# A nanobody against a PadR-family transcriptional regulator

A glutamine stands near the start of a helix in the target, a PadR-family transcriptional regulator, and two loops of the starting nanobody gather around it. Next to it lie a helical tyrosine, strands bearing valine and isoleucine, and loops rich in charged residues. The structures and binding effects described here are all computed, and none comes from measurement.

Target sequence: MNRNPQLPLTETVYYILLALIEPAHGYVIMSRVEAMSDGAVRLAPGTLYGALENLVKQRLIVRVESPDPRRKVYVITQEGYATLAQDAERMSHMVRIFEQTRGGAQHS

Starting nanobody: QLQLVESGGGLVQAGGSLRLSCTASGSTSQMGWFRQGPGKEREFVAYIYINLGLTYYADSVKGRFTISRDNAKNTLYLQMNSLKSEDTAVYYCAAADEGPDLRIVWGKGTRVTVSS

This is the structural model for those sequences.
């Protein structure tokens, strides 16, 4: 079975990709990631831009040219969305197995 | 290089409707619309992931704008209904150019003016 070699995503990368389904620039990305993770993932700017550079190299996101060169806007690519969805399905399966196993023990 | 040509802009009264078009010179996996109002930064309006059939809208246009595509003509549309003065902007088509360096390319823009 050929599993996507980019999986599993780190928690940080997972939330960054989610935050970029709609185009966004740096501080919006940080705000979305913190909100979606209920504060568990908080990104410093240097850490964020390092991660964004790596994601661009992997073609999971793409930079959107902006009239203001100080604002780097990004958006998830079709490949990035597919990778995110595959990781979400991987985790959904794990949750499903946990619940089946726990439920069986409780009702045996 | 992927080329994008927008059309359909113009003057329209508040409450009115307008449809923008963008024709791409070749295939792309994702396209969208951005806009830049007077004295404002360019902002996201709507986006489509073509092969996935998924669409996304900025909160300010949800329920009023609809993005769609004519697959046969490589043409993206933005149907704009219930227009407001704050929708006045230059509207830019964007698309992924999937050459050696993946990047987003822009059209020249089409102007929409909403009068009250």
């Amino acid at each position: 079975m050929n599993r996507n070699p980019q999986l599993p995503l780190t928690e940080t990368v997972y939330y960054i990709l989610l935050a970029l389904i709609e185009p966004a620039h740096g501080y919006v990305i940080m705000s979305r990631v913190e909100a979606m993770s209920d504060g568990a993932v908080r990104l410093a700017p240097g850490t964020l831009y390092g991660a964004l550079e790596n994601l661009v190299k992997q073609r999971l996101i793409v930079r959107v040219e902006s009239p203001d060169p100080r604002r780097k806007v990004y958006v998830i690519t079709q490949e990035g969305y597919a990778t995110l969805a595959q990781d979400a399905e991987r985790m959904s399966h794990m949750v499903r197995i946990f619940e089946q196993t726990r439920g069986g023990a409780q009702h045996s | 290089q992927l080329q994008l040509v927008e059309s359909g802009g113009g003057l329209v009264q508040a409450g009115g409707s307008l449809r923008l078009s963008c024709t791409a010179s070749g295939s792309t996996s994702q396209m969208g619309w951005f806009r830049q109002g007077p004295g404002k930064e360019r902002e996201f309006v709507a986006y489509i992931y073509i092969n996935l059939g998924l669409t996304y809208y900025a909160d300010s246009v949800k329920g009023r704008f609809t993005i769609s595509r004519d697959n046969a003509k490589n043409t993206l549309y933005l149907q704009m209904n219930s227009l407001k003065s704050e929708d006045t902007a230059v509207y830019y088509c964007a698309a992924a150019d999937e050459g050696p360096d993946l990047r987003i390319v822009w059209g020249k823009g089409t102007r929409v003016t909403v009068s009250s």

Numbering runs sequentially along each chain and follows no antibody convention. The glutamine is target Gln78, contacted by binder Ser29, Gln30, Asn51 and Leu52. Binder Leu52 and Leu54 rest on target Tyr81, while binder Tyr49 hydrogen-bonds to the target backbone at Ile21 and Ile76. Farther along, binder Leu102, Ile104 and Trp106 cover target Val62 and Val64. Each variant is made from, and compared with, the working design, meaning the best one so far.

## The helix face at target Gln78

Here N51D/A96L is examined. Predicted binding is enhanced, and both substitutions enter the working design. Binder Asp51 keeps the asparagine's backbone hydrogen bond and packing with target Gln78 and adds a side-chain hydrogen bond, a natural pairing of carboxylate and amide. Binder Leu96 reaches target Val62, whereas alanine had no stable partner. Either gain could be responsible, and they come at the cost of the bond from binder Tyr49 to target Ile76 and the contact of binder Leu102 with Val62.

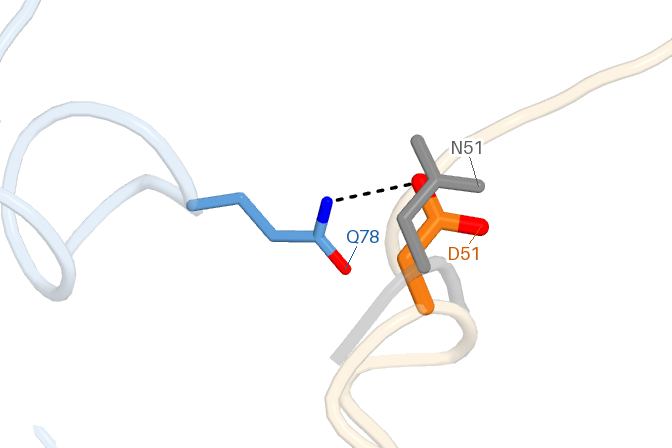
N51D beside target Gln78, with the old side chain in gray, the new one in orange and the target in blue. Only one of the repeated predictions is pictured each time, with dashes for its possible hydrogen bonds; a bond that most other predictions lack is treated as absent in the text.

Taken as a pair, Y49R/D51A appears to disfavor modelled binding strongly. Binder Arg49 bonds to the target backbone at Ile76 and Thr77 but gives up the tyrosine's packing on Ile21 and Ile76. Binder Ala51 lets go of target Gln78, and binder Gln30 and Leu52 also lose contacts there. The new polar bonds seem a poor exchange for these losses.

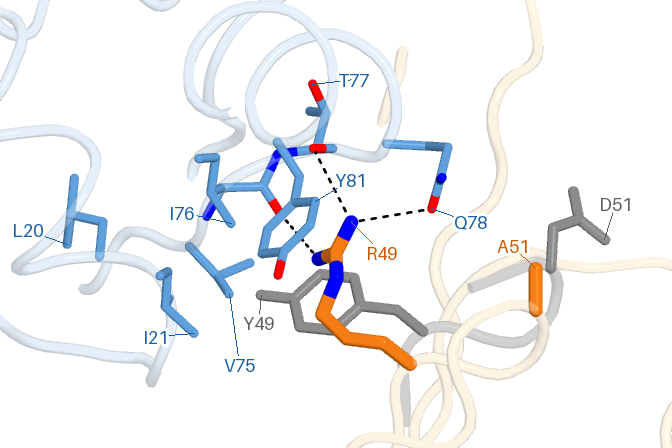
Y49R/D51A with target Ile21, Ile76, Thr77, Gln78 and Tyr81.

In the Y49V/G99E/I104R variant, the predicted interaction is greatly weakened. No reliable arrangement of the complex emerges, so only the former contacts offer clues. Valine lacks the reach of binder Tyr49 toward target Ile21 and Ile76, and arginine puts a charge where binder Ile104 covers target Val62 and Val64. Binder Gly99 only grazes target Arg59 in the working design.

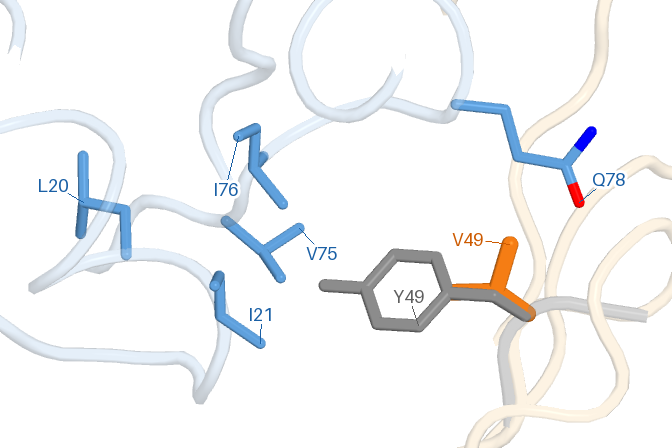
Y49V, laid onto the working design's pose, near target Ile21, Ile76 and Gln78.

## The loops facing target Gln78 and Arg59

Basically, S29T/E98D leaves predicted binding about where it is, and the working design stands. Binder Thr29 lies against target Gln78 as serine does. Binder Asp98 merely brushes target Arg59, and the glutamate it replaces has no lasting contact to lose.

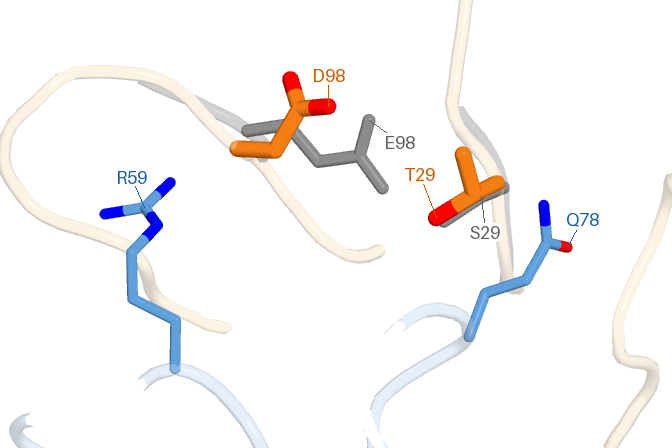
S29T/E98D with target Arg59 and Gln78.

Here S29D/L54M is examined, and computed binding is diminished. Binder Asp29 leaves target Gln78, and binder Asp51 loses its hydrogen bonds to the same residue. Binder Met54 only skims target Ile21 and Tyr81, whereas leucine sits against the Tyr81 ring. New packing of binder Leu96 and Leu102 on target Thr77 apparently cannot offset the looser hold on the helix.

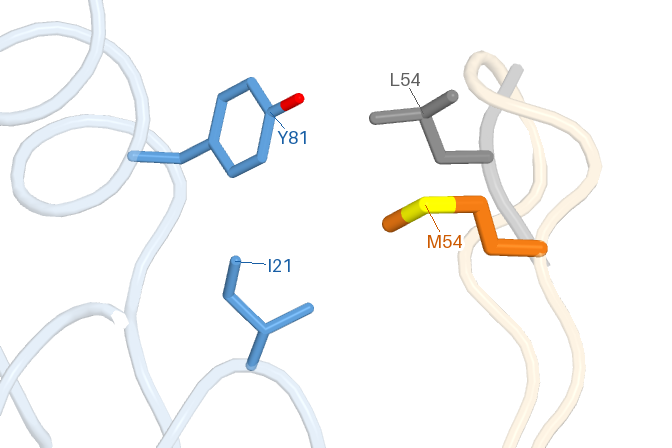
L54M with target Ile21 and Tyr81.

Taken together, D51Q/G99R is predicted to disfavor binding. Binder Gln51 still hydrogen-bonds to target Gln78 through its side chain, but the aspartate's backbone bond and packing disappear, perhaps because the longer residue holds the loop farther away. Binder Arg99 finds no steady partner, and neighboring Pro100 loses its backbone bond to target Arg59, possibly through repulsion between the arginines.

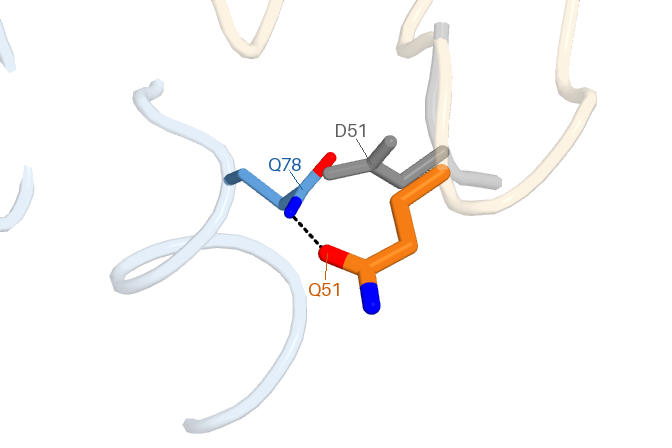
D51Q beside target Gln78.

## The target surface from Ile21 to Tyr81

In the S29G/Y49N/L52W variant, the modelled interaction is much weakened. Binder Trp52 spreads over target Ile76 and Tyr81, but lacks the leucine's contact with Gln78. Binder Gly29 no longer holds Gln78 either, and binder Asn49 keeps none of the tyrosine's contacts with target Ile21 and Ile76. The added bulk at position 52 does not seem to replace what the smaller residues surrender.

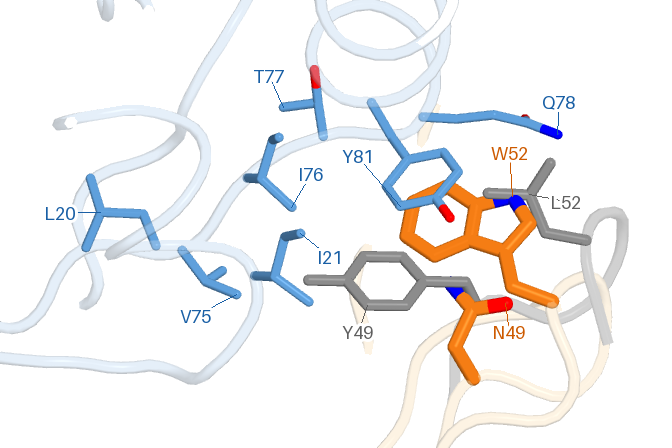
Y49N/L52W with target Ile21, Ile76, Gln78 and Tyr81.

Basically, Y47P/L102V pushes predicted binding sharply downward, and the nanobody cannot be placed with confidence. In the working design, binder Tyr47 rests on target Val75 and binder Leu102 on target Arg59. Proline removes both a ring and a backbone hydrogen-bond donor and may distort the binder's strand, while valine shortens the reach toward Arg59.

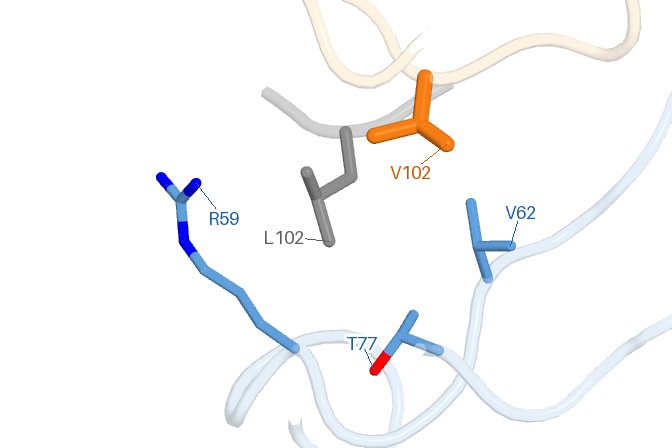
L102V with target Arg59, Val62 and Thr77.

Here S29T/Y49F/D101P is examined. Predicted binding is greatly enhanced, and all three substitutions are carried forward. Lacking the hydroxyl, binder Phe49 leaves target Ile21 and Ile76 and settles against Thr77, Gln78 and Tyr81. Binder Tyr47 takes over the hydrogen bond and packing at Ile21, and the backbone of binder Leu52 gains a bond to Gln78. Some contacts with target Glu22, Pro23 and Arg59 lapse.

The relocated ring is the likeliest cause, since binder Thr29 simply keeps the contact with Gln78 and binder Pro101 has no stable one. Proline could nevertheless help by stiffening its loop.

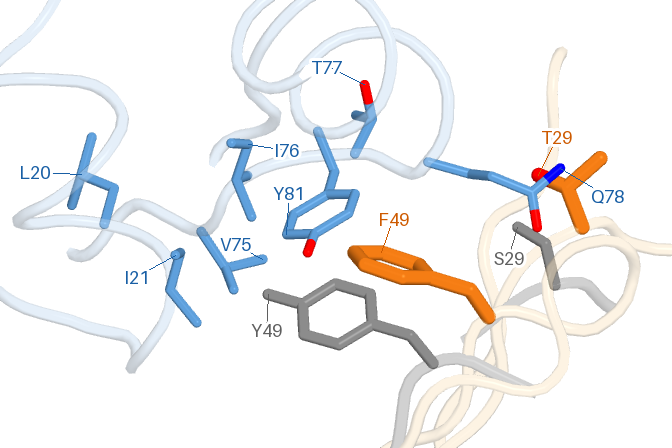
S29T/Y49F with target Ile21, Ile76, Thr77, Gln78 and Tyr81.

Taken as a pair, F49M/Y56Q appears binding-neutral in the prediction and is not adopted. Binder Met49 still lies against target Gln78 and Tyr81, though not Thr77, and binder Gln56 meets target Ile21 as the tyrosine does. A flexible nonpolar chain can apparently stand in for the ring at position 49.

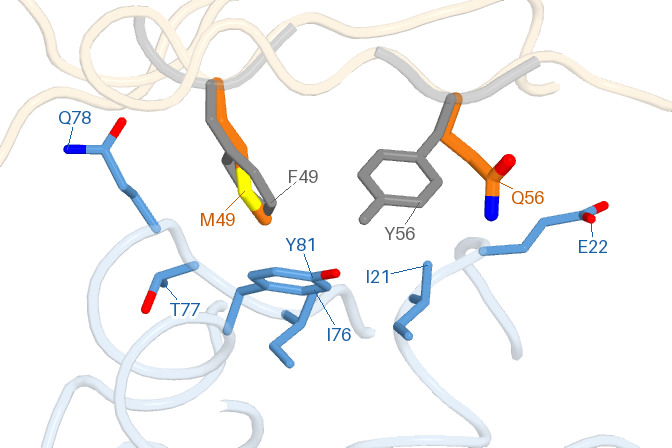
F49M/Y56Q with target Ile21, Glu22, Thr77, Gln78 and Tyr81.

## The target's Arg59 loop and nearby strands

In the L54V/E98K variant, the predicted interaction is roughly preserved, and the working design is unchanged. Binder Val54 maintains the contact with target Tyr81. Binder Glu98 by now forms a backbone hydrogen bond and a salt bridge with target Arg59, and lysine keeps only the former. Tolerance of this charge reversal suggests that the salt bridge contributes little.

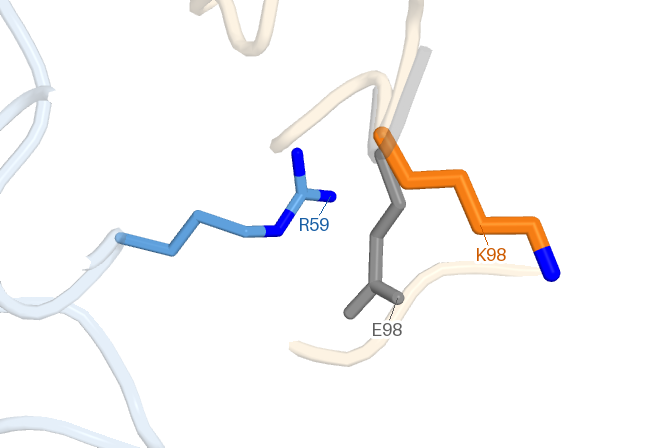
E98K beside target Arg59.

Basically, F49Y/E98Y drives computed binding far downward. Binder Tyr49 turns back from the helix to target Ile21 and Ile76. Binder Tyr47 loses its hold on Ile21, and binder Ile50 its backbone bond to target Gln78. Binder Tyr98 scarcely reaches target Arg59, forfeiting the backbone bond as well as the salt bridge, so both substitutions may contribute.

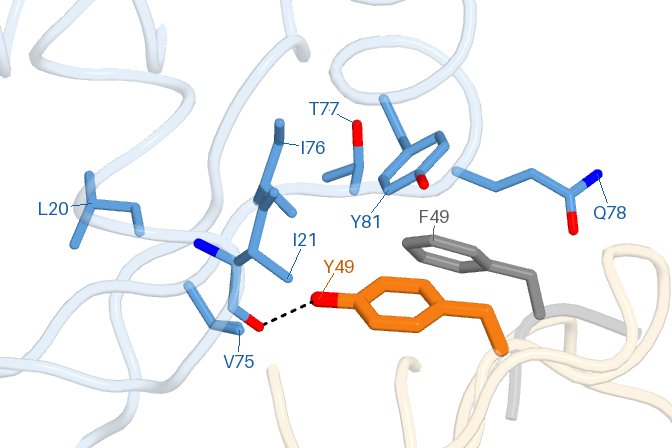
F49Y with target Ile21, Ile76, Thr77, Gln78 and Tyr81.

Here Q30Y/E98W/I104V is examined. Expected binding is severely diminished, with no dependable model of the complex. Binder Gln30 normally bonds to the target backbone at Ile76 and Gln78, an arrangement that tyrosine is unlikely to reproduce. Tryptophan may also crowd target Arg59, and valine offers less surface to target Val62 and Val64.

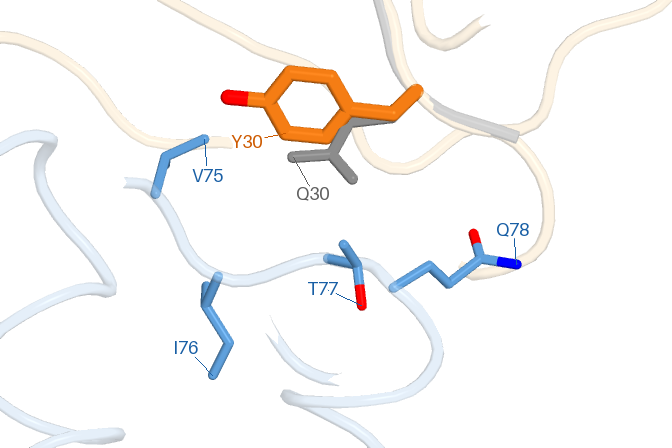
Q30Y, laid onto the working design's pose, near target Val75, Ile76, Thr77 and Gln78.

## Binder positions 49 to 52

Taken together, I50H/D51S/L52T appears neutral for modelled binding and is not retained. Binder His50 and Ser51 preserve the backbone bonds to target Gln78, and serine also supplies a side-chain bond. Binder Thr52 gives up the leucine's hold on Gln78 and target Tyr81, a loss perhaps balanced by a new hydrogen bond and packing between binder Tyr56 and target Glu22.

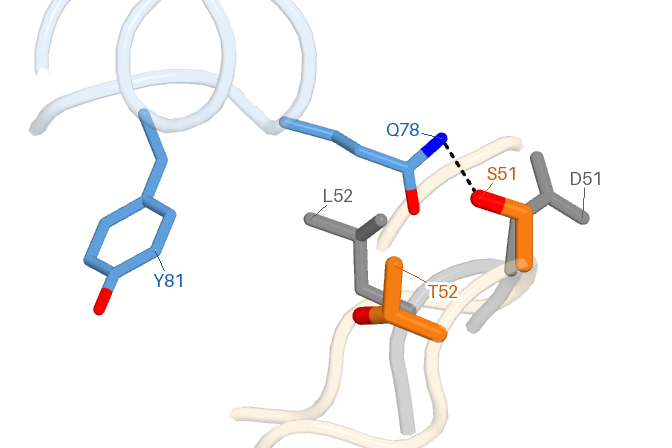
D51S/L52T with target Gln78 and Tyr81.

In the F49Y/E98D variant, the predicted interaction is greatly weakened. Binder Tyr49 again bonds to the backbone of target Ile21 at the expense of binder Tyr47, and binder Ile50 loses its bond to target Gln78. Binder Asp98 keeps the negative charge but hardly meets target Arg59. The recurring rearrangement points to the hydroxyl, although the lost bonds at position 98 remain a possible cause.

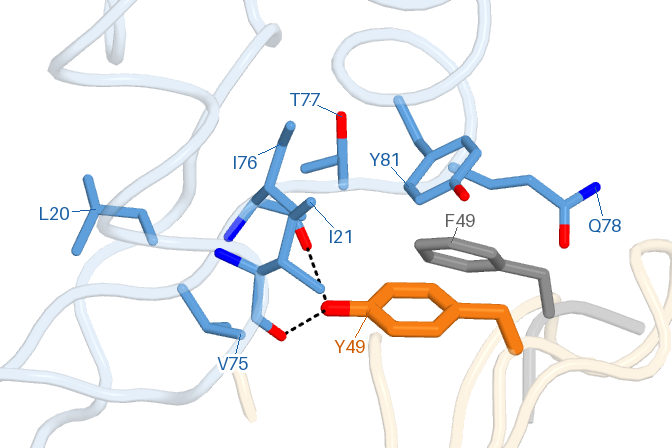
F49Y among target Ile21, Val75, Ile76, Gln78 and Tyr81.

Basically, F49H/D51H/L52T sends predicted binding steeply downward and yields no trustworthy pose. Histidine is more polar than binder Phe49, which lies on target Tyr81, and bulkier than binder Asp51, which sits close to target Gln78. Because L52T is tolerated in another combination, the histidines are the stronger suspects.

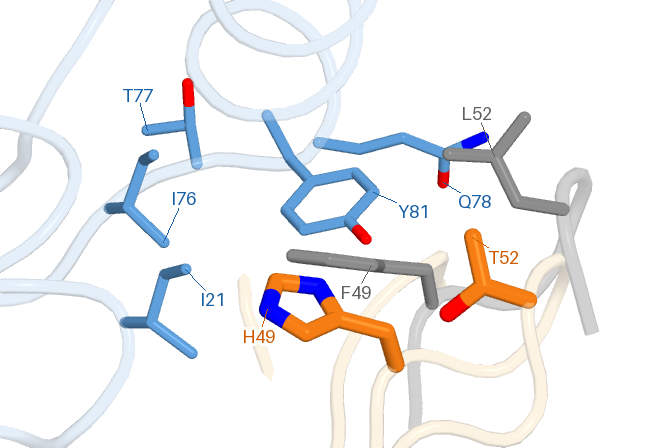
F49H/L52T with target Ile21, Thr77, Gln78 and Tyr81.

Here Q30W/F49Y/I50S is examined, and modelled binding is greatly diminished. This time binder Tyr49 stays on target Thr77, Gln78 and Tyr81 and bonds to the backbone of Ile76, so ring displacement is not the explanation. Binder Trp30 touches target Val75 but loses the glutamine's bonds to the target backbone. Binder Ser50 and Leu52 also lack backbone bonds to Gln78, and this thinned network plausibly accounts for the decline.

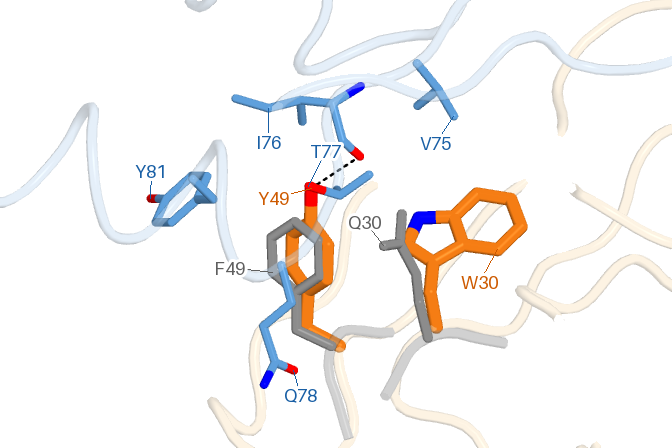
Q30W/F49Y with target Val75, Ile76, Thr77, Gln78 and Tyr81.

Taken as a set, F49T/D51N/L96V is predicted to disfavor binding strongly, leaving the nanobody's placement uncertain. Threonine is probably too small to span target Thr77, Gln78 and Tyr81 as binder Phe49 does. Asparagine restores the starting residue, which lacks the side-chain bond to Gln78 in the starting design, and valine may fall short of target Val62 and Thr77.

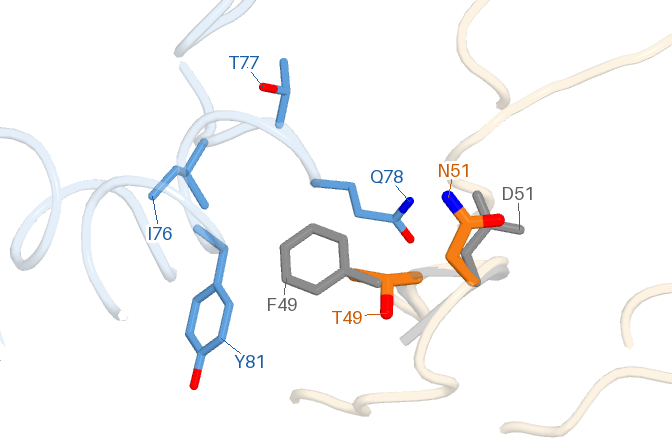
F49T/D51N, laid onto the working design's pose, near target Ile76, Thr77, Gln78 and Tyr81.

## The interface as a whole

The best design overall is S29T/Y49F/N51D/A96L/D101P. Its predicted binding is far better than that of the starting nanobody, and its interface is modelled with confidence.

Final nanobody: QLQLVESGGGLVQAGGSLRLSCTASGSTTQMGWFRQGPGKEREFVAYIFIDLGLTYYADSVKGRFTISRDNAKNTLYLQMNSLKSEDTAVYYCAALDEGPPLRIVWGKGTRVTVSS

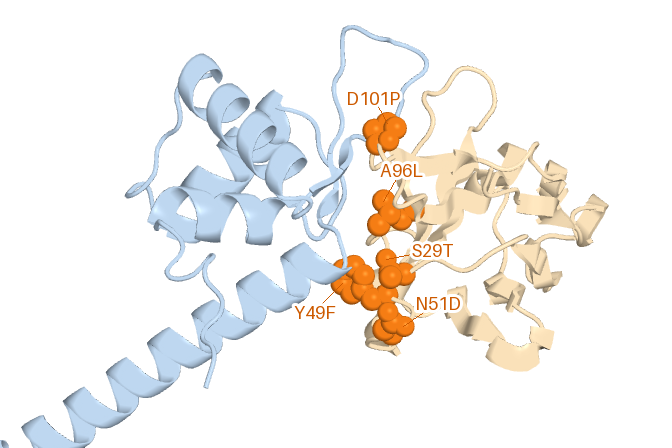
The whole final complex, with the target in pale blue, the binder in pale orange and the side chains that differ from the start as orange spheres.

The predictions favor a binder that surrounds target Gln78 with hydrogen bonds and covers the adjoining surface with nonpolar side chains. On the binder, this means glutamine at 30, a backbone at 50 to 52 that stays close to Gln78, and a short hydrogen-bonding residue at 51, such as aspartate or serine. Position 49 is best served by a sizable nonpolar group, phenylalanine or methionine, against target Gln78 and Tyr81, leaving target Ile21 to binder Tyr47. Serine or threonine suits binder position 29, leucine or valine suits 54, and binder Leu96 and Ile104 cover target Val62 and Val64 between them. At binder position 98, the backbone bond to target Arg59 seems to matter more than charge.

The predictions disfavor tyrosine and small, polar or charged residues at binder position 49, large rings at 30, proline at 47 and arginine at 104. Because every variant combines substitutions, each of these preferences is an inference from combined effects.